# Fitting an antibody to a Roseobacteraceae monooxygenase

The target is an antibiotic biosynthesis monooxygenase from Roseobacteraceae, possibly one domain of the full protein. The site combines a helical surface with an adjoining loop and strand, and the binder is an antibody Fv.

Target sequence: MAVLVIAELKTAYERRDTLLEFVQTLAAHSRAEPGCLSYRPMLDVDQAGTIVIVEKWQSAAALEAHGQTAHMADFKAELGGVEVSIETFDIANPS

Starting design: VH: QVQLQESGPGLVKPSETLSLTCSISGVSVSSLLWSWIRQSPGKGLEWIGYITRSRRTFYNPSLKSRLTISVDTSKNQFSLKITSVTAADTAVYYCASPSPEPGDGFAYWGQGTPVTVSS VL: EIVLTQSPATLSVSPGGRASLSCRASQSIFIDLSWYQQKPGQAPRLVIYGTSNRATDISPRFSGSRSGTDFNLTISRMQSGDFAVYFCQQFLVAPLTFGQGTKLEIK

Predicted structure:
Amino acid sequence: MAVLVIAELKTAYERRDTLLEFVQTLAAHSRAEPGCLSYRPMLDVDQAGTIVIVEKWQSAAALEAHGQTAHMADFKAELGGVEVSIETFDIANPS
Amino acid sequence: QVQLQESGPGLVKPSETLSLTCSISGVSVSSLLWSWIRQSPGKGLEWIGYITRSRRTFYNPSLKSRLTISVDTSKNQFSLKITSVTAADTAVYYCASPSPEPGDGFAYWGQGTPVTVSS
Amino acid sequence: EIVLTQSPATLSVSPGGRASLSCRASQSIFIDLSWYQQKPGQAPRLVIYGTSNRATDISPRFSGSRSGTDFNLTISRMQSGDFAVYFCQQFLVAPLTFGQGTKLEIK
Repeated sequence: MAVLVIAELKTAYERRDTLLEFVQTLAAHSRAEPGCLSYRPMLDVDQAGTIVIVEKWQSAAALEAHGQTAHMADFKAELGGVEVSIETFDIANPS
Repeated sequence: QVQLQESGPGLVKPSETLSLTCSISGVSVSSLLWSWIRQSPGKGLEWIGYITRSRRTFYNPSLKSRLTISVDTSKNQFSLKITSVTAADTAVYYCASPSPEPGDGFAYWGQGTPVTVSS
Repeated sequence: EIVLTQSPATLSVSPGGRASLSCRASQSIFIDLSWYQQKPGQAPRLVIYGTSNRATDISPRFSGSRSGTDFNLTISRMQSGDFAVYFCQQFLVAPLTFGQGTKLEIK
């Protein structure tokens, strides 16, 4: 069962560009992981300080392995003051 | 092997500044995230703040205006200052760090140093 | 801030028995929860990180699990060295927060 993740990162607008640099580094490493089907950071057009990351993972096990990587640890350490919201959804494999 | 050791005065007068140092061996102070954590009598553990590998500092909002965490690479140390201390700052203070391996959790701890704020 | 609520406050278990300690997060923290053991006069010791991974030199008698925002630490075949206070801690985002502790004592 593939997994869809929607992560919202809300910060003050003046801090958004710094956070985006960390998100872009995270995305590059995450795309190279086994089981990462896609990893798409996006800017919210209506909420200037909000970055949304839409992720697809081959399995829950792949997502859990992602959560234990060094690049996730490095990224999470820089999130102080950022409001984090994470939703996960099991999805049928695309055909 | 990574080892951490706290040092500093055990007694600090109210309104003065608490200053602590954590000496690090077995790894460069520049290579890990470093955190201060305290434990008061009858309370659980309280995170004070940390400095990341990118050298950004993050502080507990309840203490933020009074805190400074800094690094001294020449001595392989990092430090904590808390200004304007009160009896509420009486605690055992620990320095701590996650493992250099992947995974989140404070794998390395100093032995702890008790600090009392008293007239 | 993310609040971690541990239960029970005190758990009495006979040697050789099985202990189950609970930690509930106030919001989703995914898998980013650690467990620490602390004996009197000592620093905390990391037992479990990332919900279910044992730290270095931790007995396989210790295991961690998650259901949503509910996390459990299970200790099987309790030995004398396992009686201590246990804390959970979230490592998702600063400010990092700890549970208030569960004292695991001999019955």

All structures and binding outcomes here come from predicted complexes and their scores, not from experiments. H: and L: mark the antibody's heavy and light chains, each numbered sequentially, and residues without a prefix belong to the target. Each candidate is built on the current lead and compared with it.

## CDR-H2 and the end of a helix

What does H:R53->P do in CDR-H2? The candidate is far less likely to bind, by the model. The arginine forms a salt bridge with the target's D74, and with proline no reliable placement emerges. Losing the charge pair may be responsible, though proline could also distort the loop.

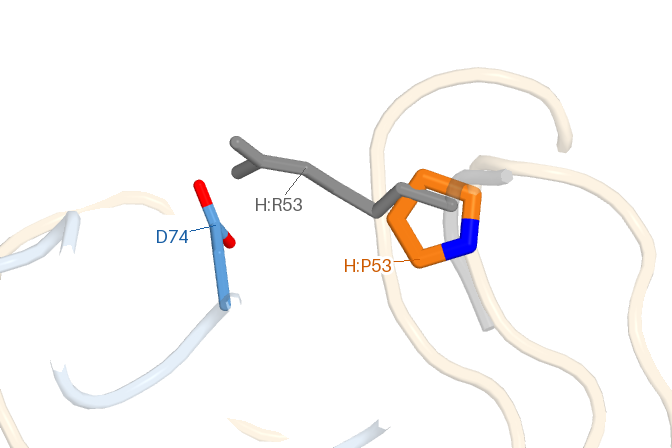
H:R53->P near D74, with the variant laid onto the earlier pose; close-ups show old side chains in gray, new ones in orange and target residues in blue. Only one of the repeated predictions is pictured each time, with dashes for its possible hydrogen bonds; the description keeps to bonds found in a majority of the models.

How does H:F58->V fare in the same loop? It is far inferior by the score. Phenylalanine rests against E78 and G80, where the helix gives way to a loop. The valine complex is too uncertain to interpret, but a short, branched side chain probably cannot cover that surface.

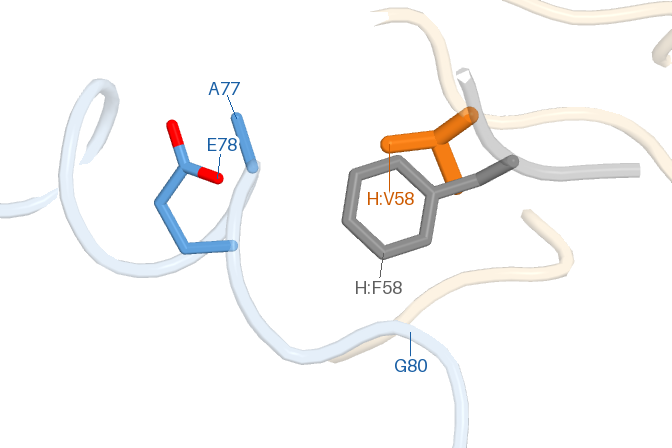
H:F58->V with the target's A77, E78 and G80.

And H:Y50->I? By the model, binding becomes much less likely. This tyrosine lies against A77 and hydrogen bonds to its backbone. Isoleucine has neither ring nor hydroxyl, and the prediction settles on no clear arrangement, so either feature could matter.

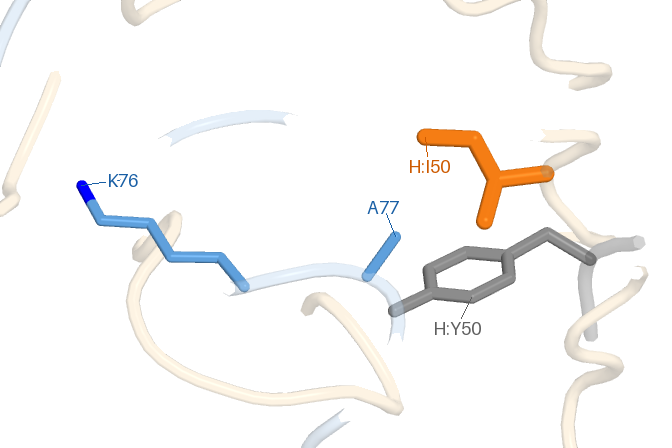
H:Y50->I beside K76 and A77.

What comes of H:F58->Y? This candidate is superior by the score and becomes the current lead. The ring keeps its contacts with E78 and G80, and the tyrosine adds hydrogen bonds to both the backbone and side chain of E78, a plausible source of the gain. Meanwhile, H:R56 loses its salt bridge to E78 but also escapes the like charge of R15.

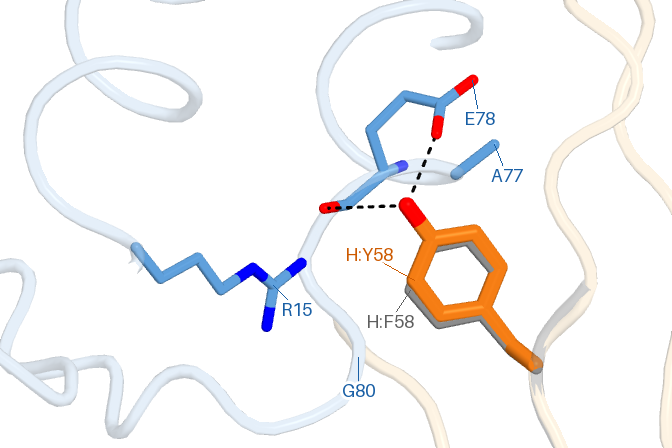
H:F58->Y with R15, A77, E78 and G80.

## The light chain and the rim of the heavy chain

What happens with L:D32->Y in CDR-L1? The model rates it more likely to bind, and it takes over as the current lead. Aspartate touches K76 and forms a salt bridge with it. Tyrosine gives up that charge pair, lies against both K76 and G67, and hydrogen bonds to the G67 backbone. Elsewhere, L:L92 gains contact with V84. Glycine leaves the helix surface open, which may explain why a broad ring suits this spot.

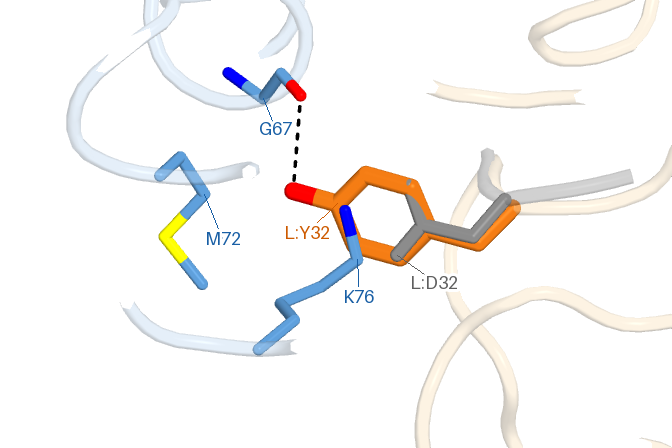
L:D32->Y among G67, M72 and K76.

With that tyrosine in place, what does the reversal H:Y58->F do? The score is about level, and the current lead keeps H:Y58. Phenylalanine still covers E78 and G80 but loses the hydrogen bonds, and L:S28 loses one to the I86 backbone. H:R56 regains its salt bridge to E78, perhaps compensating. The ring seems essential here, while the hydroxyl's value depends on the rest of the design.

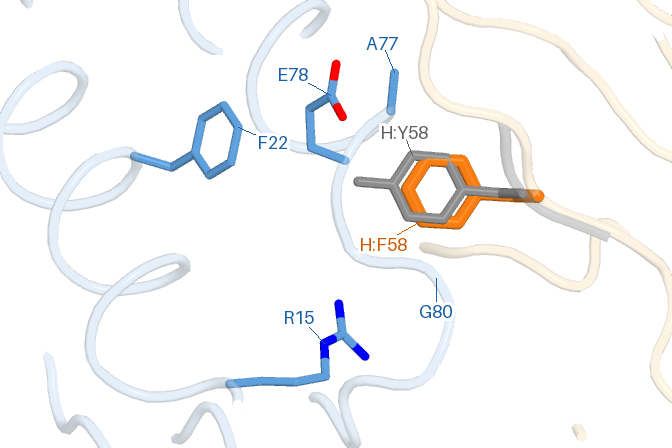
H:Y58->F with R15, F22, A77, E78 and G80.

How does CDR-H1 respond to H:L33->P? The result is far inferior by the score, with no dependable docking. Leucine only grazes A77, so lost contact hardly explains it. The residue may instead support the surrounding loops, a job proline could do poorly.

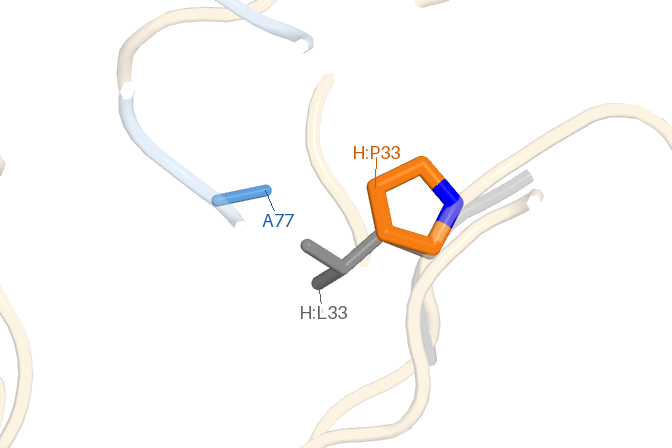
H:L33->P next to A77.

What about L:L92->W in CDR-L3? This candidate is much less likely to bind, by the model. Leucine sits against V84 on the target's strand, and with tryptophan the antibody finds no convincing position. The larger ring system may be too bulky for this hydrophobic contact.

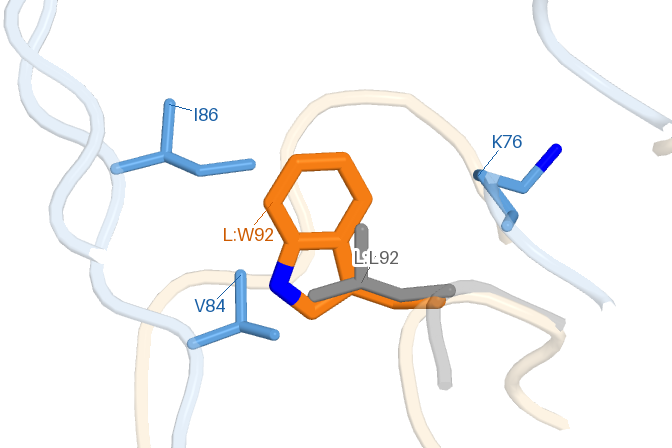
L:L92->W near K76, V84 and I86, with the variant laid onto the earlier pose.

Back in CDR-H1, what does H:L33->H bring? By the score, it is far inferior. The antibody shifts on the target, and histidine brushes E78 where leucine brushes A77. As with proline, the cost is out of proportion to the contact, suggesting that leucine helps shape the binding surface.

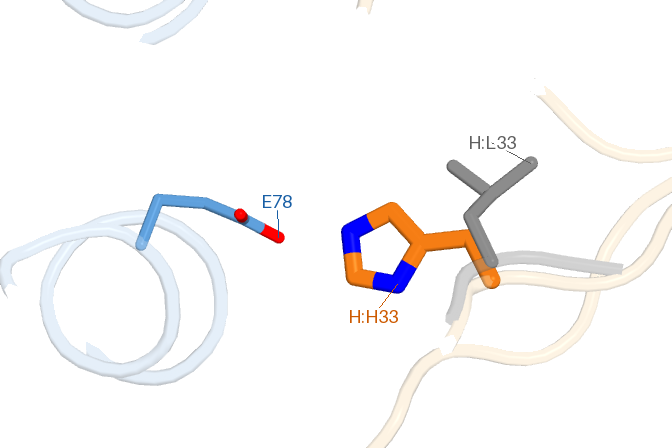
H:L33->H near E78, with the old binder laid onto the new pose.

## CDR-H3 and the middle of the helix

What is the effect of H:E101->G? The candidate is more likely to bind, by the model, and is the new current lead. Glutamate has no consistent contact with the target, and glycine comes only lightly against A70 and A73. Those contacts explain little. Glycine may let the loop settle closer, or removing a negative charge may help near a helix that carries D74 and E78.

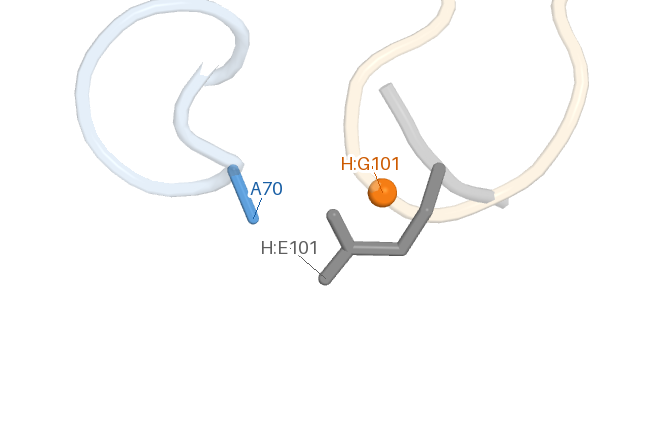
H:E101->G with the target's A70.

## Around E78 and Q68

How does H:S54->H compare in CDR-H2? It is about as likely to bind, by the model, and is not carried forward. Serine hydrogen bonds to E78, whereas histidine only skims it. That bond appears dispensable by itself, perhaps because E78 has other partners.

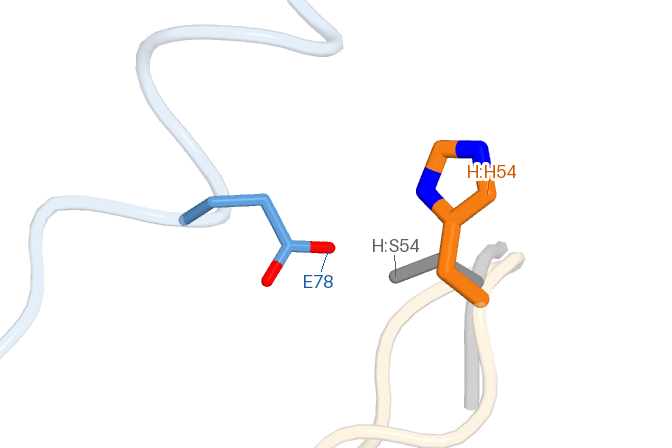
H:S54->H beside E78.

Two residues away, what does H:T52->I do? It is inferior by the score. Threonine touches A77 and E78 and hydrogen bonds to E78, while isoleucine keeps only the packing against E78. H:S54 loses its bond to E78 too, and a restored H:R56 salt bridge does not make up the difference. A small polar side chain seems better suited to this carboxylate.

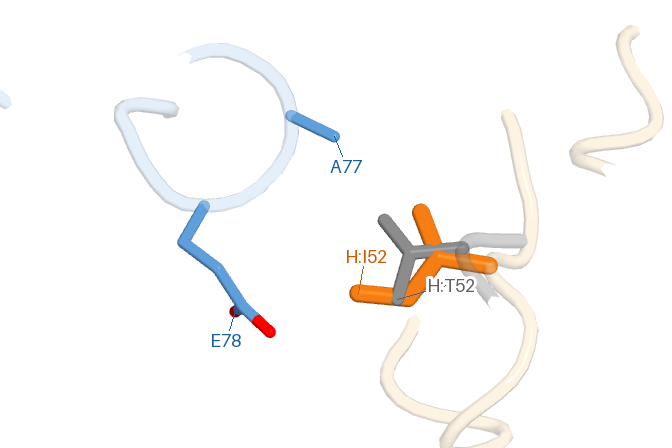
H:T52->I with A77 and E78.

Where does H:S54->N leave things? The score is essentially unchanged, so serine stays. Asparagine takes over the hydrogen bond to E78. Together with histidine, it suggests that this position accepts several polar side chains.

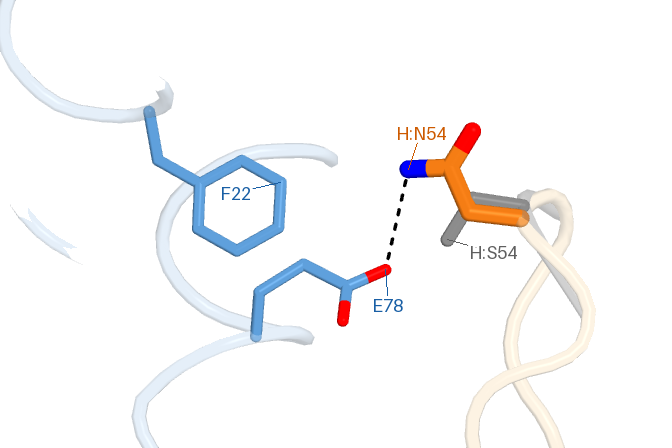
H:S54->N with F22 and E78.

What does L:G50->Q do in CDR-L2? By the model, binding is neither more nor less likely, and the current lead keeps glycine. Glutamine turns a glancing contact with Q68 into fuller packing. The benefit may be offset by the cost of ordering a long, flexible side chain.

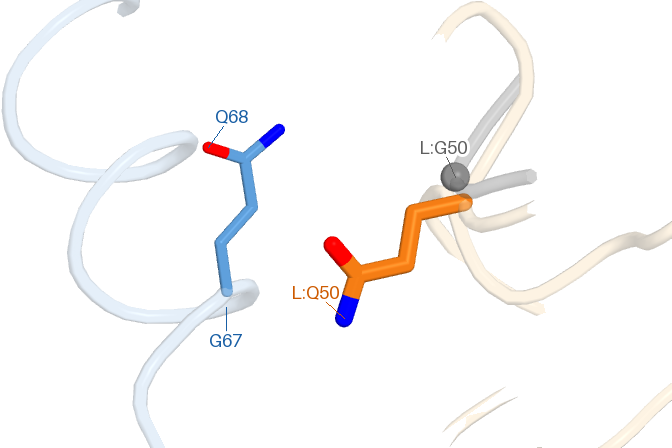
L:G50->Q near G67 and Q68.

And H:L33->E in CDR-H1? This candidate is inferior by the score, though less severely than those with proline or histidine. Glutamate grazes A77 just as leucine does, so the contacts do not account for the drop. All three replacements fit the idea that leucine's hydrophobic shape supports the antibody's own structure.

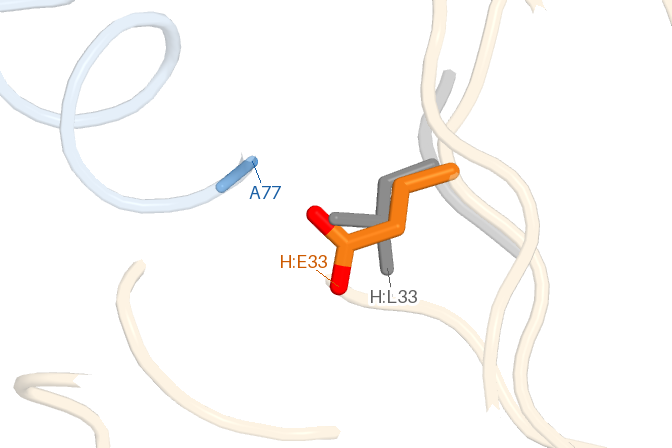
H:L33->E next to A77.

## The whole interface

The best design carries H:F58->Y + L:D32->Y + H:E101->G. It is far more likely to bind than the starting design, by the model, and its interface is predicted with confidence.

Final design: VH: QVQLQESGPGLVKPSETLSLTCSISGVSVSSLLWSWIRQSPGKGLEWIGYITRSRRTYYNPSLKSRLTISVDTSKNQFSLKITSVTAADTAVYYCASPSPGPGDGFAYWGQGTPVTVSS VL: EIVLTQSPATLSVSPGGRASLSCRASQSIFIYLSWYQQKPGQAPRLVIYGTSNRATDISPRFSGSRSGTDFNLTISRMQSGDFAVYFCQQFLVAPLTFGQGTKLEIK

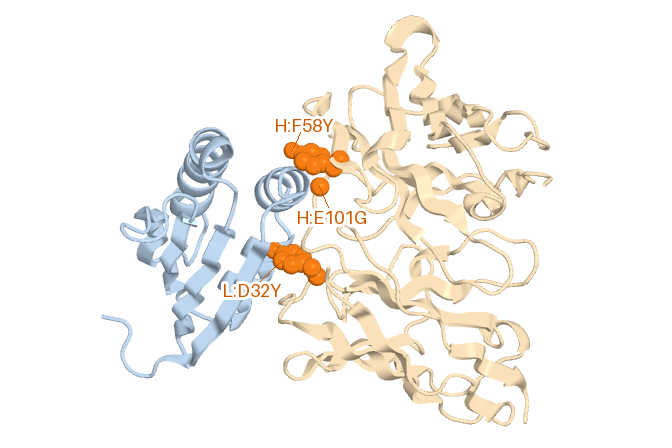
The final complex, with the target in pale blue, the binder in pale orange and side chains that differ from the start as orange spheres.

What does this target want from a binder? Around D74, A77 and E78, the predictions favor a positively charged H:R53, a tyrosine at H:50 that reaches the target backbone, a small hydrogen-bonding H:T52 and an aromatic ring at H:58. Tyrosine and phenylalanine both serve there in the presence of L:Y32, and H:54 tolerates serine, asparagine or histidine.

Along the rest of the helical surface, they favor tyrosine at L:32 against G67 and K76, and glycine over glutamate at H:101. H:D104 supplies a salt bridge to K76, though its contribution is untested. On the strand and loop, L:L92 and L:V93 meet L79, V84 and I86 with modest hydrophobic side chains.

The predictions argue against proline at H:53, aliphatic replacements at H:50, H:52 or H:58, and tryptophan at L:92. They also favor keeping leucine at H:33, where every substitution tried lowers predicted binding even though the residue scarcely reaches the target.